# Mutating a nanobody against a Post-SET domain-containing protein

The target is a Post-SET domain-containing protein from unclassified Lavidaviridae.

Target sequence: MRLVDVKPSTSKGKKYMAKFCECDGESKCKGKLVHFGLAGSQTYLDHHDKVKRENYLKRHAKNENWNNPMSRGALSKWLLWGNSTSLNENIKEFKRKFDC

Starting nanobody, numbered sequentially along the chain: QVQLQESGGGLVQAGDSLRLSCAASGRTSGIYGMGWFRQAPGKEREFVAASDTSIKYADSVKGRFTISRNNAKNTVYLQMNSLKPEDTAVYYCVAEVIIGYDDEDTEEWENYWGQGTQVTVSS

Predicted structure:
């Protein structure tokens, strides 16, 4: 699966949806939409606080599989609490790590 | 499944305007977004505009093109102003459709494409 877009969720209670495309799809793309992030919550993208980021990572590391790119936990960790406060920069890193 | 029919293409002069329309029929209840791509001769199909939970434009058309939808008619429009010869292409309508659900937070999607409408802009 290849990440092709991150946009506002169509699901109530969720902040974003990640659009994934199948790796073999050139012009006829199909795939998955994964809804993630708690609506109304603040993340590293909002507050830029490295201490809050480290505390988030410590709390979530044991119970989430951050190597499954289509899991809600991985999407939140890499995109919303990633190395950058820029969503676009975090998307670039995510694509480099997980895209086909 | 979903059938898309574009209309409104034609031959115009640089600086002119055109309005493209695309009507969706069939299993339209799953459409969560609609948009436009274009393909010039010898080039790959490129993104133009999309309307789903947000509106996005390619940089080359920002300020000149406007996407809008009439959801009651399952129709998307592309208002193209200040046309340039570089806008010459076949314009394709696309529908972004939910085709299934894996679980509460994961949905399956697929794109459906129209046959395209020719826009030719003379200098």
């Amino acid at each position: 699966m290849r990440l092709v877009d991150v946009k506002p969720s169509t699901s109530k209670g969720k902040k974003y949806m990640a659009k994934f495309c199948e790796c073999d799809g050139e012009s006829k793309c199909k795939g998955k939409l994964v809804h993630f992030g708690l609506a109304g919550s603040q993340t590293y993208l909002d507050h830029h606080d490295k201490v809050k980021r480290e505390n988030y990572l410590k709390r979530h590391a044991k119970n989430e599989n951050w190597n499954n790119p289509m899991s809600r936990g991985a999407l939140s960790k890499w995109l919303l609490w990633g190395n950058s406060t820029s969503l676009n920069e975090n998307i670039k890193e995510f694509k480099r790590k997980f895209d086909c | 499944q979903v059938q898309l029919q574009e209309s409104g293409g034609g031959l115009v002069q640089a600086g002119d305007s055109l309005r493209l329309s695309c009507a969706a029929s069939g299993r339209t209840s799953g459409i969560y977004g609609m948009g436009w791509f274009r393909q010039a001769p010898g080039k790959e199909r490129e993104f133009v505009a999309a309307s789903d939970t947000s509106i996005k434009y390619a940089d080359s058309v920002k300020g000149r093109f406007t996407i809008s939808r009439n959801n009651a008619k399952n129709t998307v429009y592309l208002q193209m102003n200040s046309l340039k010869p570089e806008d010459t292409a076949v314009y394709y309508c696309v529908a972004e459709v939910i085709i299934g659900y894996d679980d509460e937070d994961t949905e399956e999607w697929e794109n459906y494409w129209g046959q395209g409408t020719q826009v030719t802009v003379s200098s």

All structures and binding changes here are computed predictions, not measurements.

## Tyrosine 32 to lysine, lysine 56 to asparagine, aspartate 102 to leucine

Is this mutant a better binder than the baseline, our best design so far?

Result: No, it is predicted to be poorer, so the starting nanobody stays.

In CDR1, the new lysine trades tyrosine's hydrogen bond to target Lys19 for one to Thr10. The mutations in CDR2 (position 56) and CDR3 (position 102) remove salt bridges to target Asp5 and Lys32, respectively. Any of these could contribute.

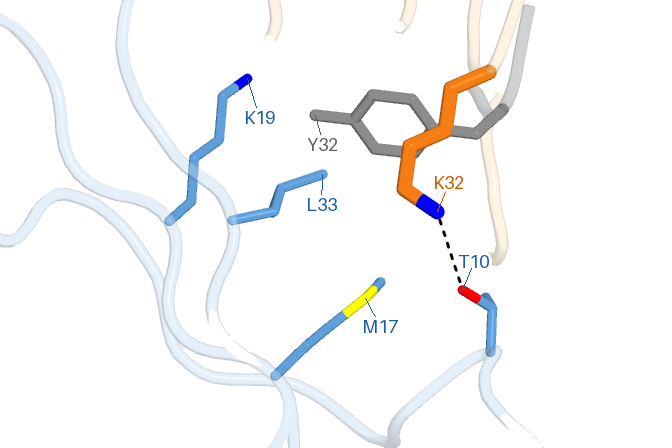
Tyrosine 32 to lysine beside Thr10, Met17, Lys19 and Leu33, with the old side chain gray, the new one orange and target residues blue. Dashes in these pictures mark polar contacts in a single prediction; the text goes by what most predictions agree on, which may be fewer bonds.

## Glutamate 107 to valine

Should we prioritize this mutation?

Result: No, predicted binding falls.

The CDR3 glutamate lies against target His35 and hydrogen bonds to it. Valine keeps the backbone bond to target Leu33 and rests against that residue, but loses His35. A longer, polar side chain seems to suit this spot.

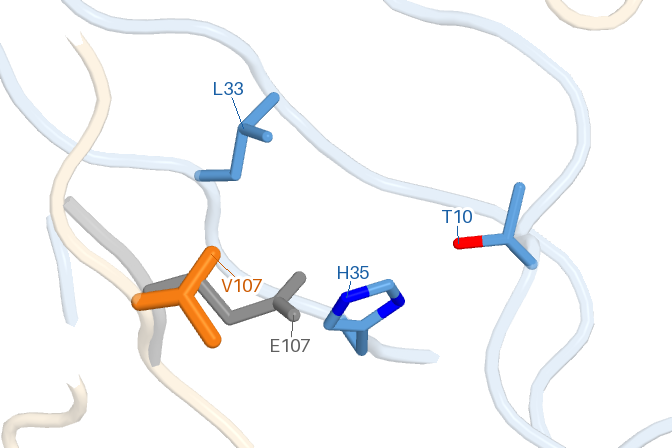
Glutamate 107 to valine, with target Thr10, Leu33 and His35.

## Aspartate 52 to serine, aspartate 105 to glutamate, threonine 106 to glutamine

What do these mutations do to binding?

Result: The prediction is a reduction.

In CDR2, Ser52 offers target Lys7 a hydrogen bond in place of a salt bridge. In CDR3, Glu105 loses aspartate's hold on target His35 and Arg72, while Gln106 leaves target Lys32 for the backbone of Met70. The three effects cannot be separated here.

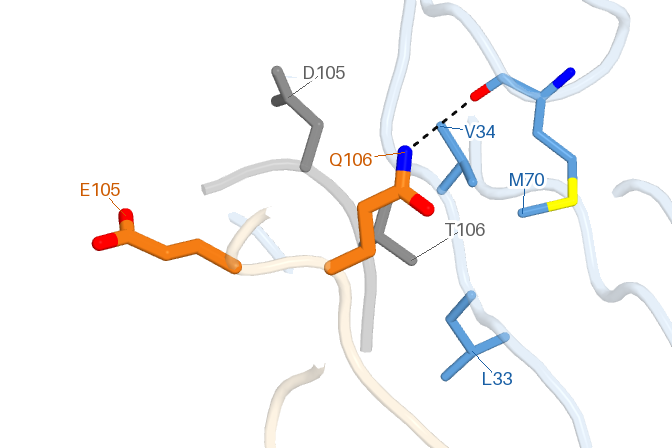
Aspartate 105 to glutamate and threonine 106 to glutamine near target Leu33, Val34 and Met70, with the old binder laid onto the new pose.

## Aspartate 52 to arginine

Does this version bind better than the baseline?

Result: No, it is predicted to be a far poorer binder.

The salt bridge to target Lys7 gives way to a positive charge near both Lys7 and Lys19. Next door, binder Thr53 loses target Pro8. Charge repulsion is the likely cause.

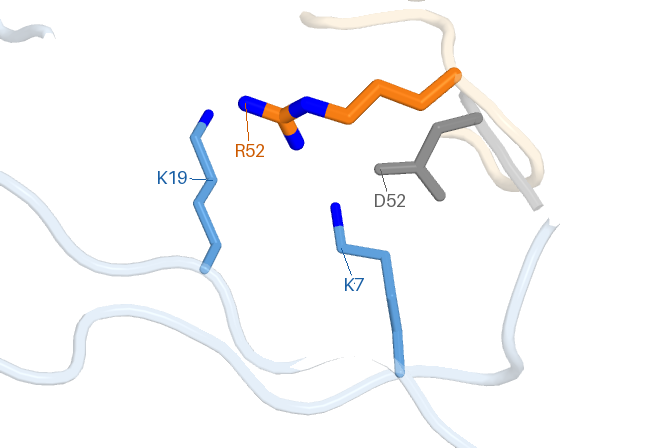
Aspartate 52 to arginine, with target Lys7 and Lys19.

## Aspartate 105 to glutamate

Is this mutation, on its own, worth prioritizing?

Result: Not particularly. Predicted binding is about the same, and the baseline stays.

Glutamate keeps the salt bridge to target Arg72 and the backbone bond to His35, and also pairs with Lys14. Either acid appears to fit, so this mutation alone does not explain the earlier triple mutant's decline.

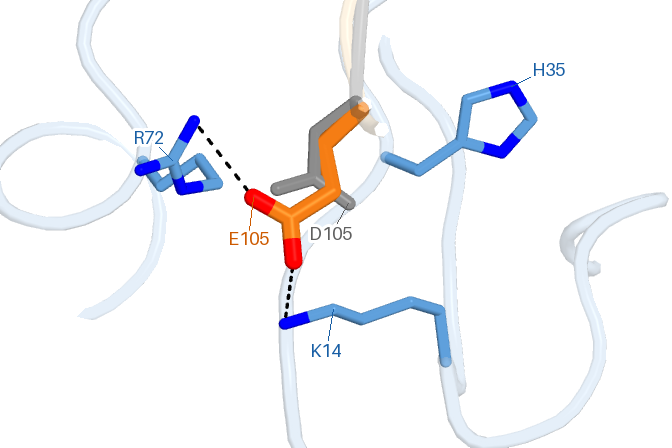
Aspartate 105 to glutamate, with target Lys14, His35 and Arg72.

## Aspartate 105 to asparagine, threonine 106 to glycine, tryptophan 109 to glycine

How does binding respond to these CDR3 mutations?

Result: A large reduction is predicted, with no reliable placement of the nanobody.

In the baseline, Asp105 pairs with target Arg72, Thr106 touches target Lys32, and Trp109 lies across the target's residues 19 to 21 and 29 to 33. Removing a charge and two side chains probably strips away contact while making the loop floppier.

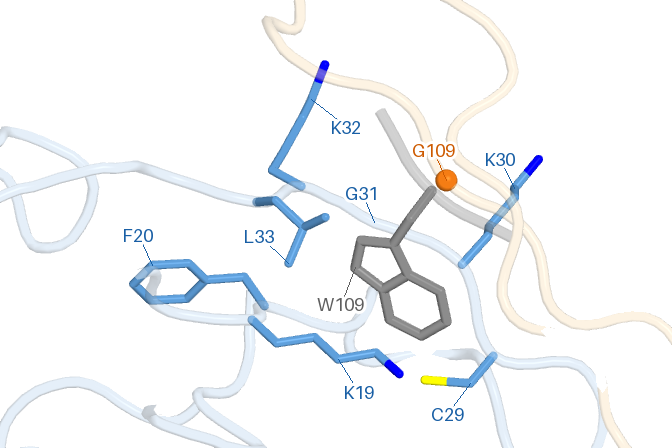
Tryptophan 109 to glycine, laid onto the earlier pose, with target Lys19, Phe20 and Cys29 through Leu33.

## Glutamate 108 to threonine

Does this mutant outdo the baseline?

Result: Yes, it is predicted to bind better and becomes the new baseline.

In CDR3, a salt bridge to target Lys32 becomes a hydrogen bond, and binder Ile98 gains contact with target Leu33. Binder Asp102 already pairs with that lysine, so a second acid may be unnecessary. Threonine's branched side chain might also favor an extended backbone alongside the target's strand.

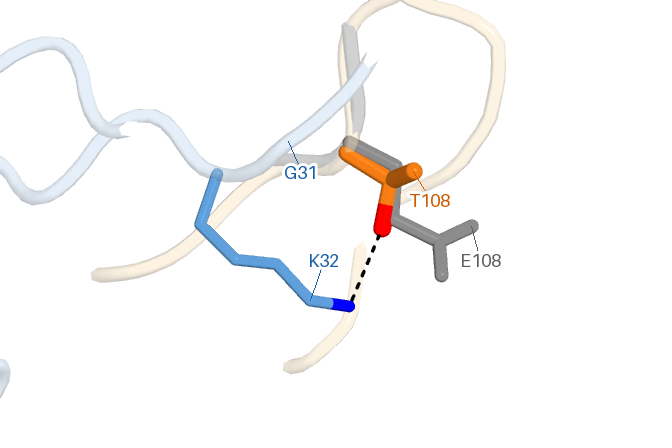
Glutamate 108 to threonine, with target Gly31 and Lys32.

## Tyrosine 32 to phenylalanine, aspartate 102 to asparagine, aspartate 105 to leucine

Should this mutant move up the queue?

Result: No, binding is expected to fall.

Binder Phe32 lacks the hydroxyl that bonded to target Lys19. Asn102 keeps just a hydrogen bond to target Lys32, and Leu105 touches target Lys14 and Arg72 without aspartate's salt bridges to them. Losing these charge pairs is a plausible cost, though binder Thr53 also slips off target Pro8 and Thr10.

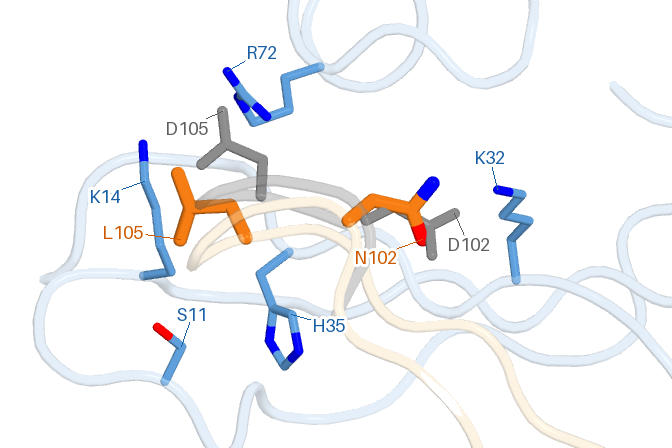
Aspartate 105 to leucine and aspartate 102 to asparagine, with target Lys14, Lys32, His35 and Arg72.

## Tryptophan 109 to valine

What is the binding outcome here?

Result: No meaningful shift is predicted, and the baseline keeps its tryptophan.

Valine gives up the ring's contacts with target Lys19, Phe20, Cys21, Cys29 and Lys30. It still sits against Gly31, Lys32 and Leu33 and retains the backbone bond to Gly31, while binder Asn111 picks up target Lys19 and Cys29. The retained contacts may be the important ones, or the new ones may compensate.

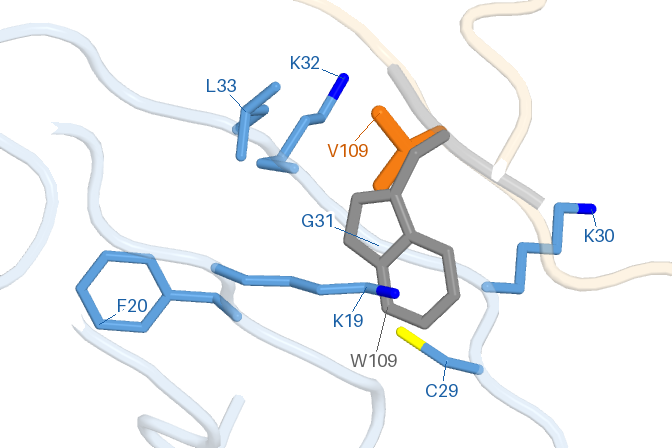
Tryptophan 109 to valine, with target Lys19, Phe20 and Cys29 through Leu33.

## Threonine 53 to tryptophan, threonine 106 to valine

Is this pair an advance on the baseline?

Result: No, the mutant is predicted to bind more weakly.

Binder Thr53 nestles against target Pro8 and Thr10 and hydrogen bonds to the Pro8 backbone. Tryptophan only grazes Pro8, suggesting that its bulk fits poorly. Val106 also swaps target Lys32 for Val34, so either mutation could be responsible.

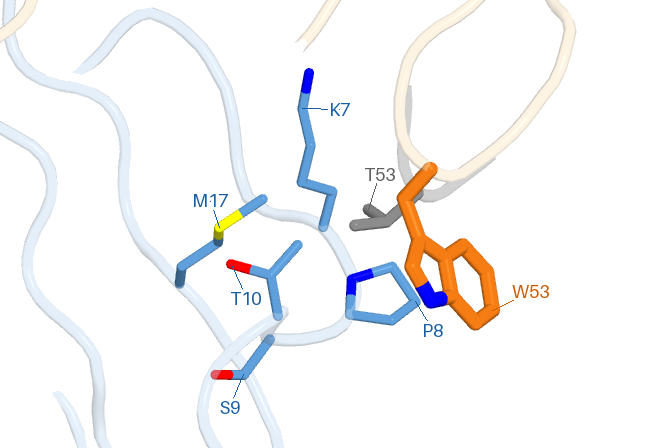
Threonine 53 to tryptophan, with target Lys7 through Thr10 and Met17.

## Aspartate 52 to proline

Does this mutation deserve priority?

Result: No, modelled binding drops.

Proline makes no lasting contact with the target, and binder Thr53 again loses target Pro8. Binder Glu96 picks up a salt bridge to target Lys7, apparently without making up for the missing aspartate. Serine, arginine and proline have each appeared here in weaker predictions, which points to a preference for the acid.

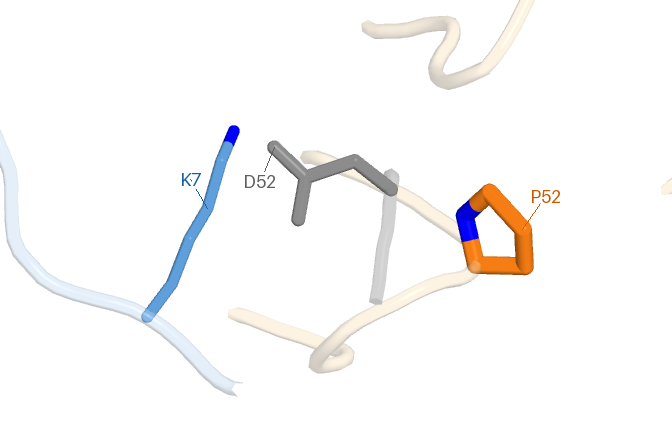
Aspartate 52 to proline, with target Lys7.

## Isoleucine 98 to leucine, glutamate 110 to aspartate

What effect does this CDR3 pair have?

Result: Predicted binding falls sharply, and the binding pose becomes uncertain.

In the baseline, Ile98 rests on target Leu33 and Glu110 on target Lys30. Both mutations preserve the chemistry while altering shape or reach. The contacts do not explain so large a drop.

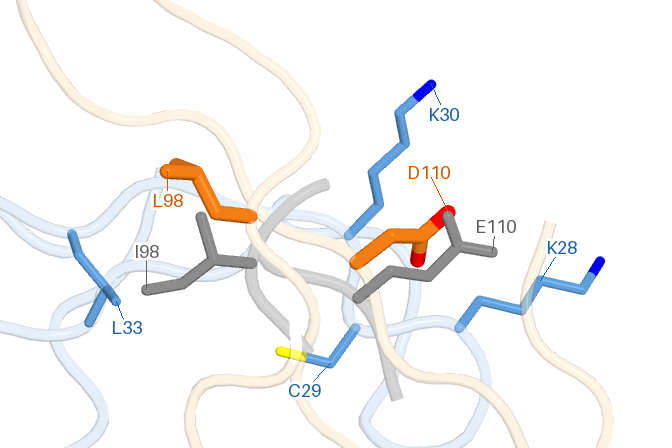
Glutamate 110 to aspartate and isoleucine 98 to leucine, with target Lys28, Cys29, Lys30 and Leu33.

## Aspartate 102 to tryptophan, glutamate 110 to valine

Is this mutant the better binder?

Result: No, it is computed to be poorer than the baseline.

Binder Trp102 still touches target Lys32, and Val110 still touches target Lys30, but the salt bridge from position 102 is gone. Every mutant lacking that aspartate has fared worse, which hints that its charge matters, although it is never mutated alone.

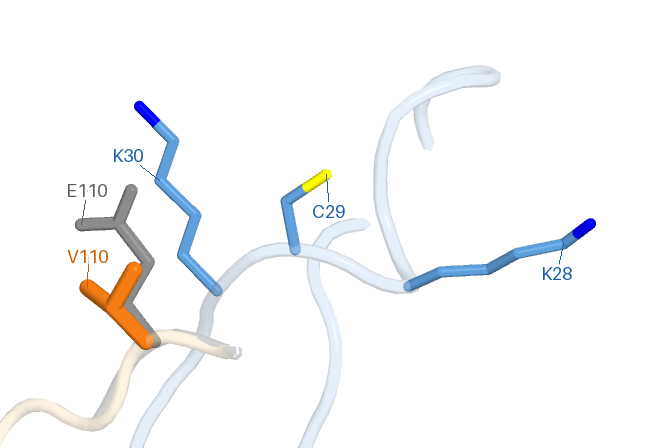
Glutamate 110 to valine, with target Lys28, Cys29 and Lys30.

## Glutamate 96 to glutamine, isoleucine 98 to glutamate, threonine 108 to aspartate

Should we favor this CDR3 combination?

Result: No, predicted binding falls a long way.

Binder Gln96 loses the salt bridge to target Lys19. Glu98 hydrogen bonds to target Thr10 but brings a charge up against hydrophobic Leu33, probably a poor match. Asp108 restores a salt bridge to target Lys32, yet that does not rescue the mutant.

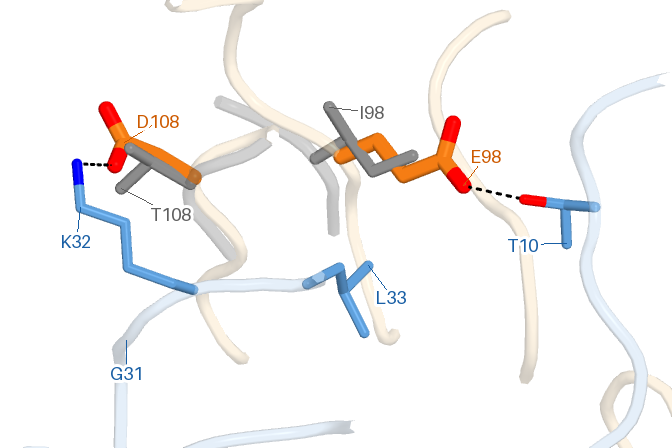
Threonine 108 to aspartate and isoleucine 98 to glutamate, with target Thr10, Gly31, Lys32 and Leu33.

## Tryptophan 109 to lysine, asparagine 111 to methionine

Where does binding end up with this pair?

Result: Much lower in the prediction, with no dependable pose.

Binder Lys109 would sit among target Lys19, Lys30 and Lys32. Since valine is tolerated there, repulsion seems likelier than the mere loss of the ring. Binder Asn111 makes a backbone bond to target Cys29 in the baseline, and its replacement may also contribute.

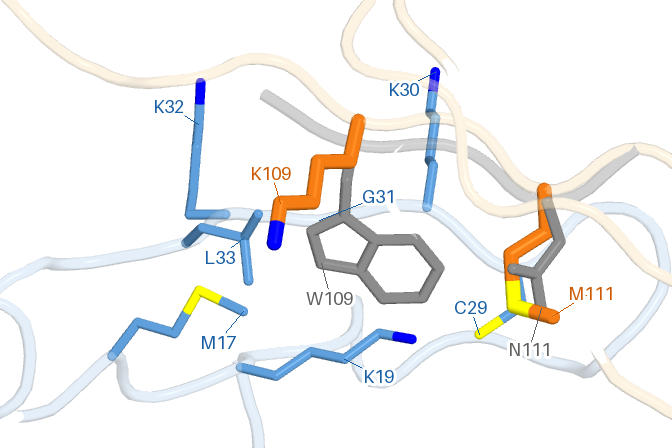
Tryptophan 109 to lysine and asparagine 111 to methionine, laid onto the earlier pose, with target Met17, Lys19 and Cys29 through Leu33.

## Threonine 53 to leucine, tryptophan 109 to histidine, asparagine 111 to tyrosine

Does this mutant beat the baseline?

Result: No, it is expected to bind far more weakly.

Binder His109 keeps tryptophan's hydrogen bonds but covers less of the target. Leu53 loses target Pro8, Tyr111 loses the backbone bond to target Cys29, and the nanobody shifts position. Larger side chains at 53 and 111 may disturb the fit, though no single mutation can be blamed.

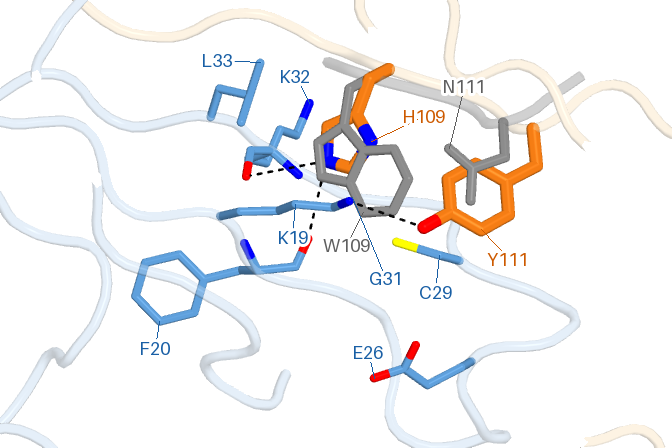
Tryptophan 109 to histidine and asparagine 111 to tyrosine, with target Lys19, Phe20, Cys29 and Gly31 through Leu33.

## Lysine 56 to serine, glutamate 107 to glutamine

Would this pair be one to prioritize?

Result: Yes, predicted binding rises, and both mutations join the baseline.

Binder position 56 has no stable target contact in either the outgoing baseline or the mutant. Gln107 keeps glutamate's bonds to target His35 and the Leu33 backbone, so the contacts do not explain the gain. They do suggest that position 107 needs hydrogen bonding more than charge. Removing a lysine from near target Lys7 might also help.

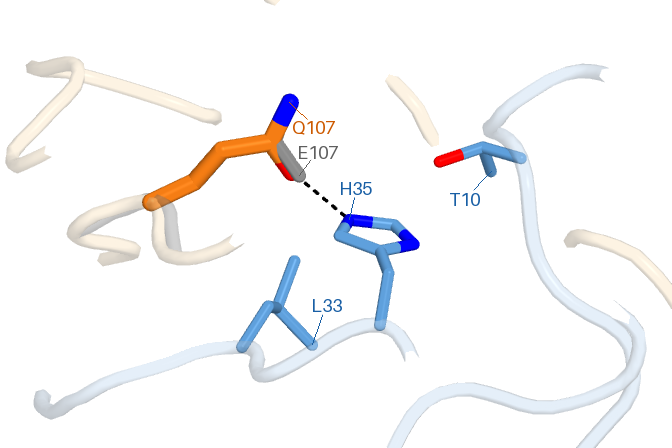
Glutamate 107 to glutamine, with target Thr10, Leu33 and His35.

## Serine 54 to threonine, serine 56 to aspartate, glutamate 110 to methionine

What happens to binding with these mutations?

Result: An improvement is predicted, and all three are carried forward.

In CDR2, Ser54 only brushes the target, whereas Thr54 hydrogen bonds to Lys7 and sits against Pro8. Binder Asp56 adds a salt bridge to the same lysine. Met110 keeps the contact with target Lys30, and binder Asn111 gains target Ser27 and Lys28, though binder Tyr32 and Trp109 lose some contacts. The fuller grip on Lys7 is a plausible explanation, but the mutations are only tested together.

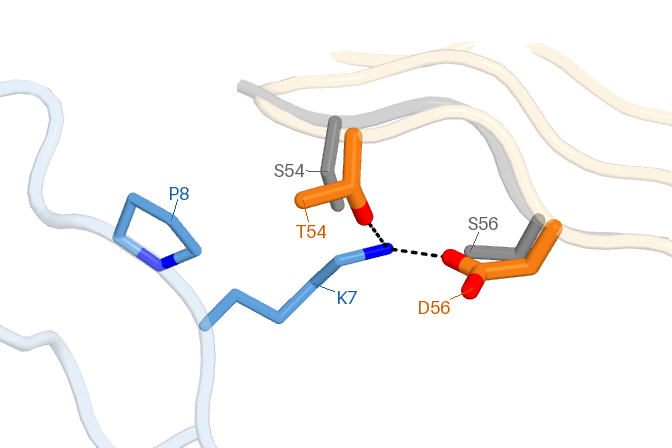
Serine 54 to threonine and serine 56 to aspartate, with target Lys7 and Pro8.

## What this target wants from a binder

The best design differs from the start by serine 54 to threonine, lysine 56 to aspartate, glutamate 107 to glutamine, glutamate 108 to threonine and glutamate 110 to methionine. It is predicted to bind far better, with a confidently modelled interface.

Final sequence: QVQLQESGGGLVQAGDSLRLSCAASGRTSGIYGMGWFRQAPGKEREFVAASDTTIDYADSVKGRFTISRNNAKNTVYLQMNSLKPEDTAVYYCVAEVIIGYDDEDTQTWMNYWGQGTQVTVSS

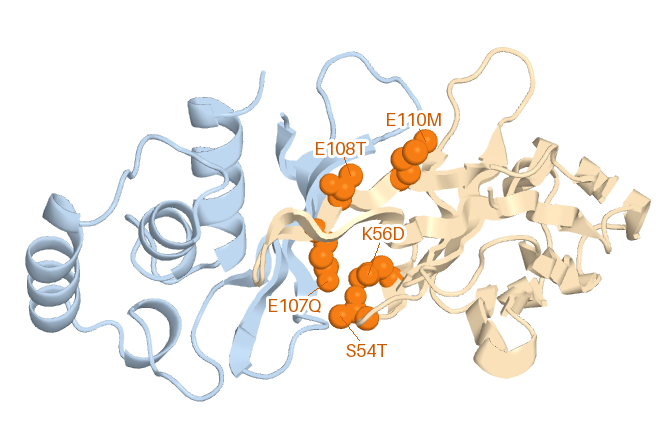
The final complex, with the target pale blue, the binder pale orange and side chains that differ from the start as orange spheres.

The predictions favor well-placed acids against this lysine-rich surface. Binder Asp52 and Asp56 pair with target Lys7, Glu96 with target Lys19, and Asp102 with target Lys32. Either aspartate or glutamate at binder position 105 reaches target Lys14 and Arg72. Threonines at binder positions 53 and 54 fit around target Pro8.

Along CDR3, they favor backbone hydrogen bonds to target Cys29, Gly31, Leu33 and His35, supported largely by neutral side chains. That means threonine at binder position 108, a long polar residue such as glutamine at 107, and tryptophan or valine at 109. The best design also has Ile98 against target Leu33, Met110 against target Lys30, and Asn111 beside target Cys29.

The predictions argue most clearly against arginine or proline at binder position 52 and valine at 107. On evidence from combined mutations only, they also disfavor glycine or lysine at 109, bulk at 53 or 111, replacing Ile98, and removing the acids at 96, 102 or 105.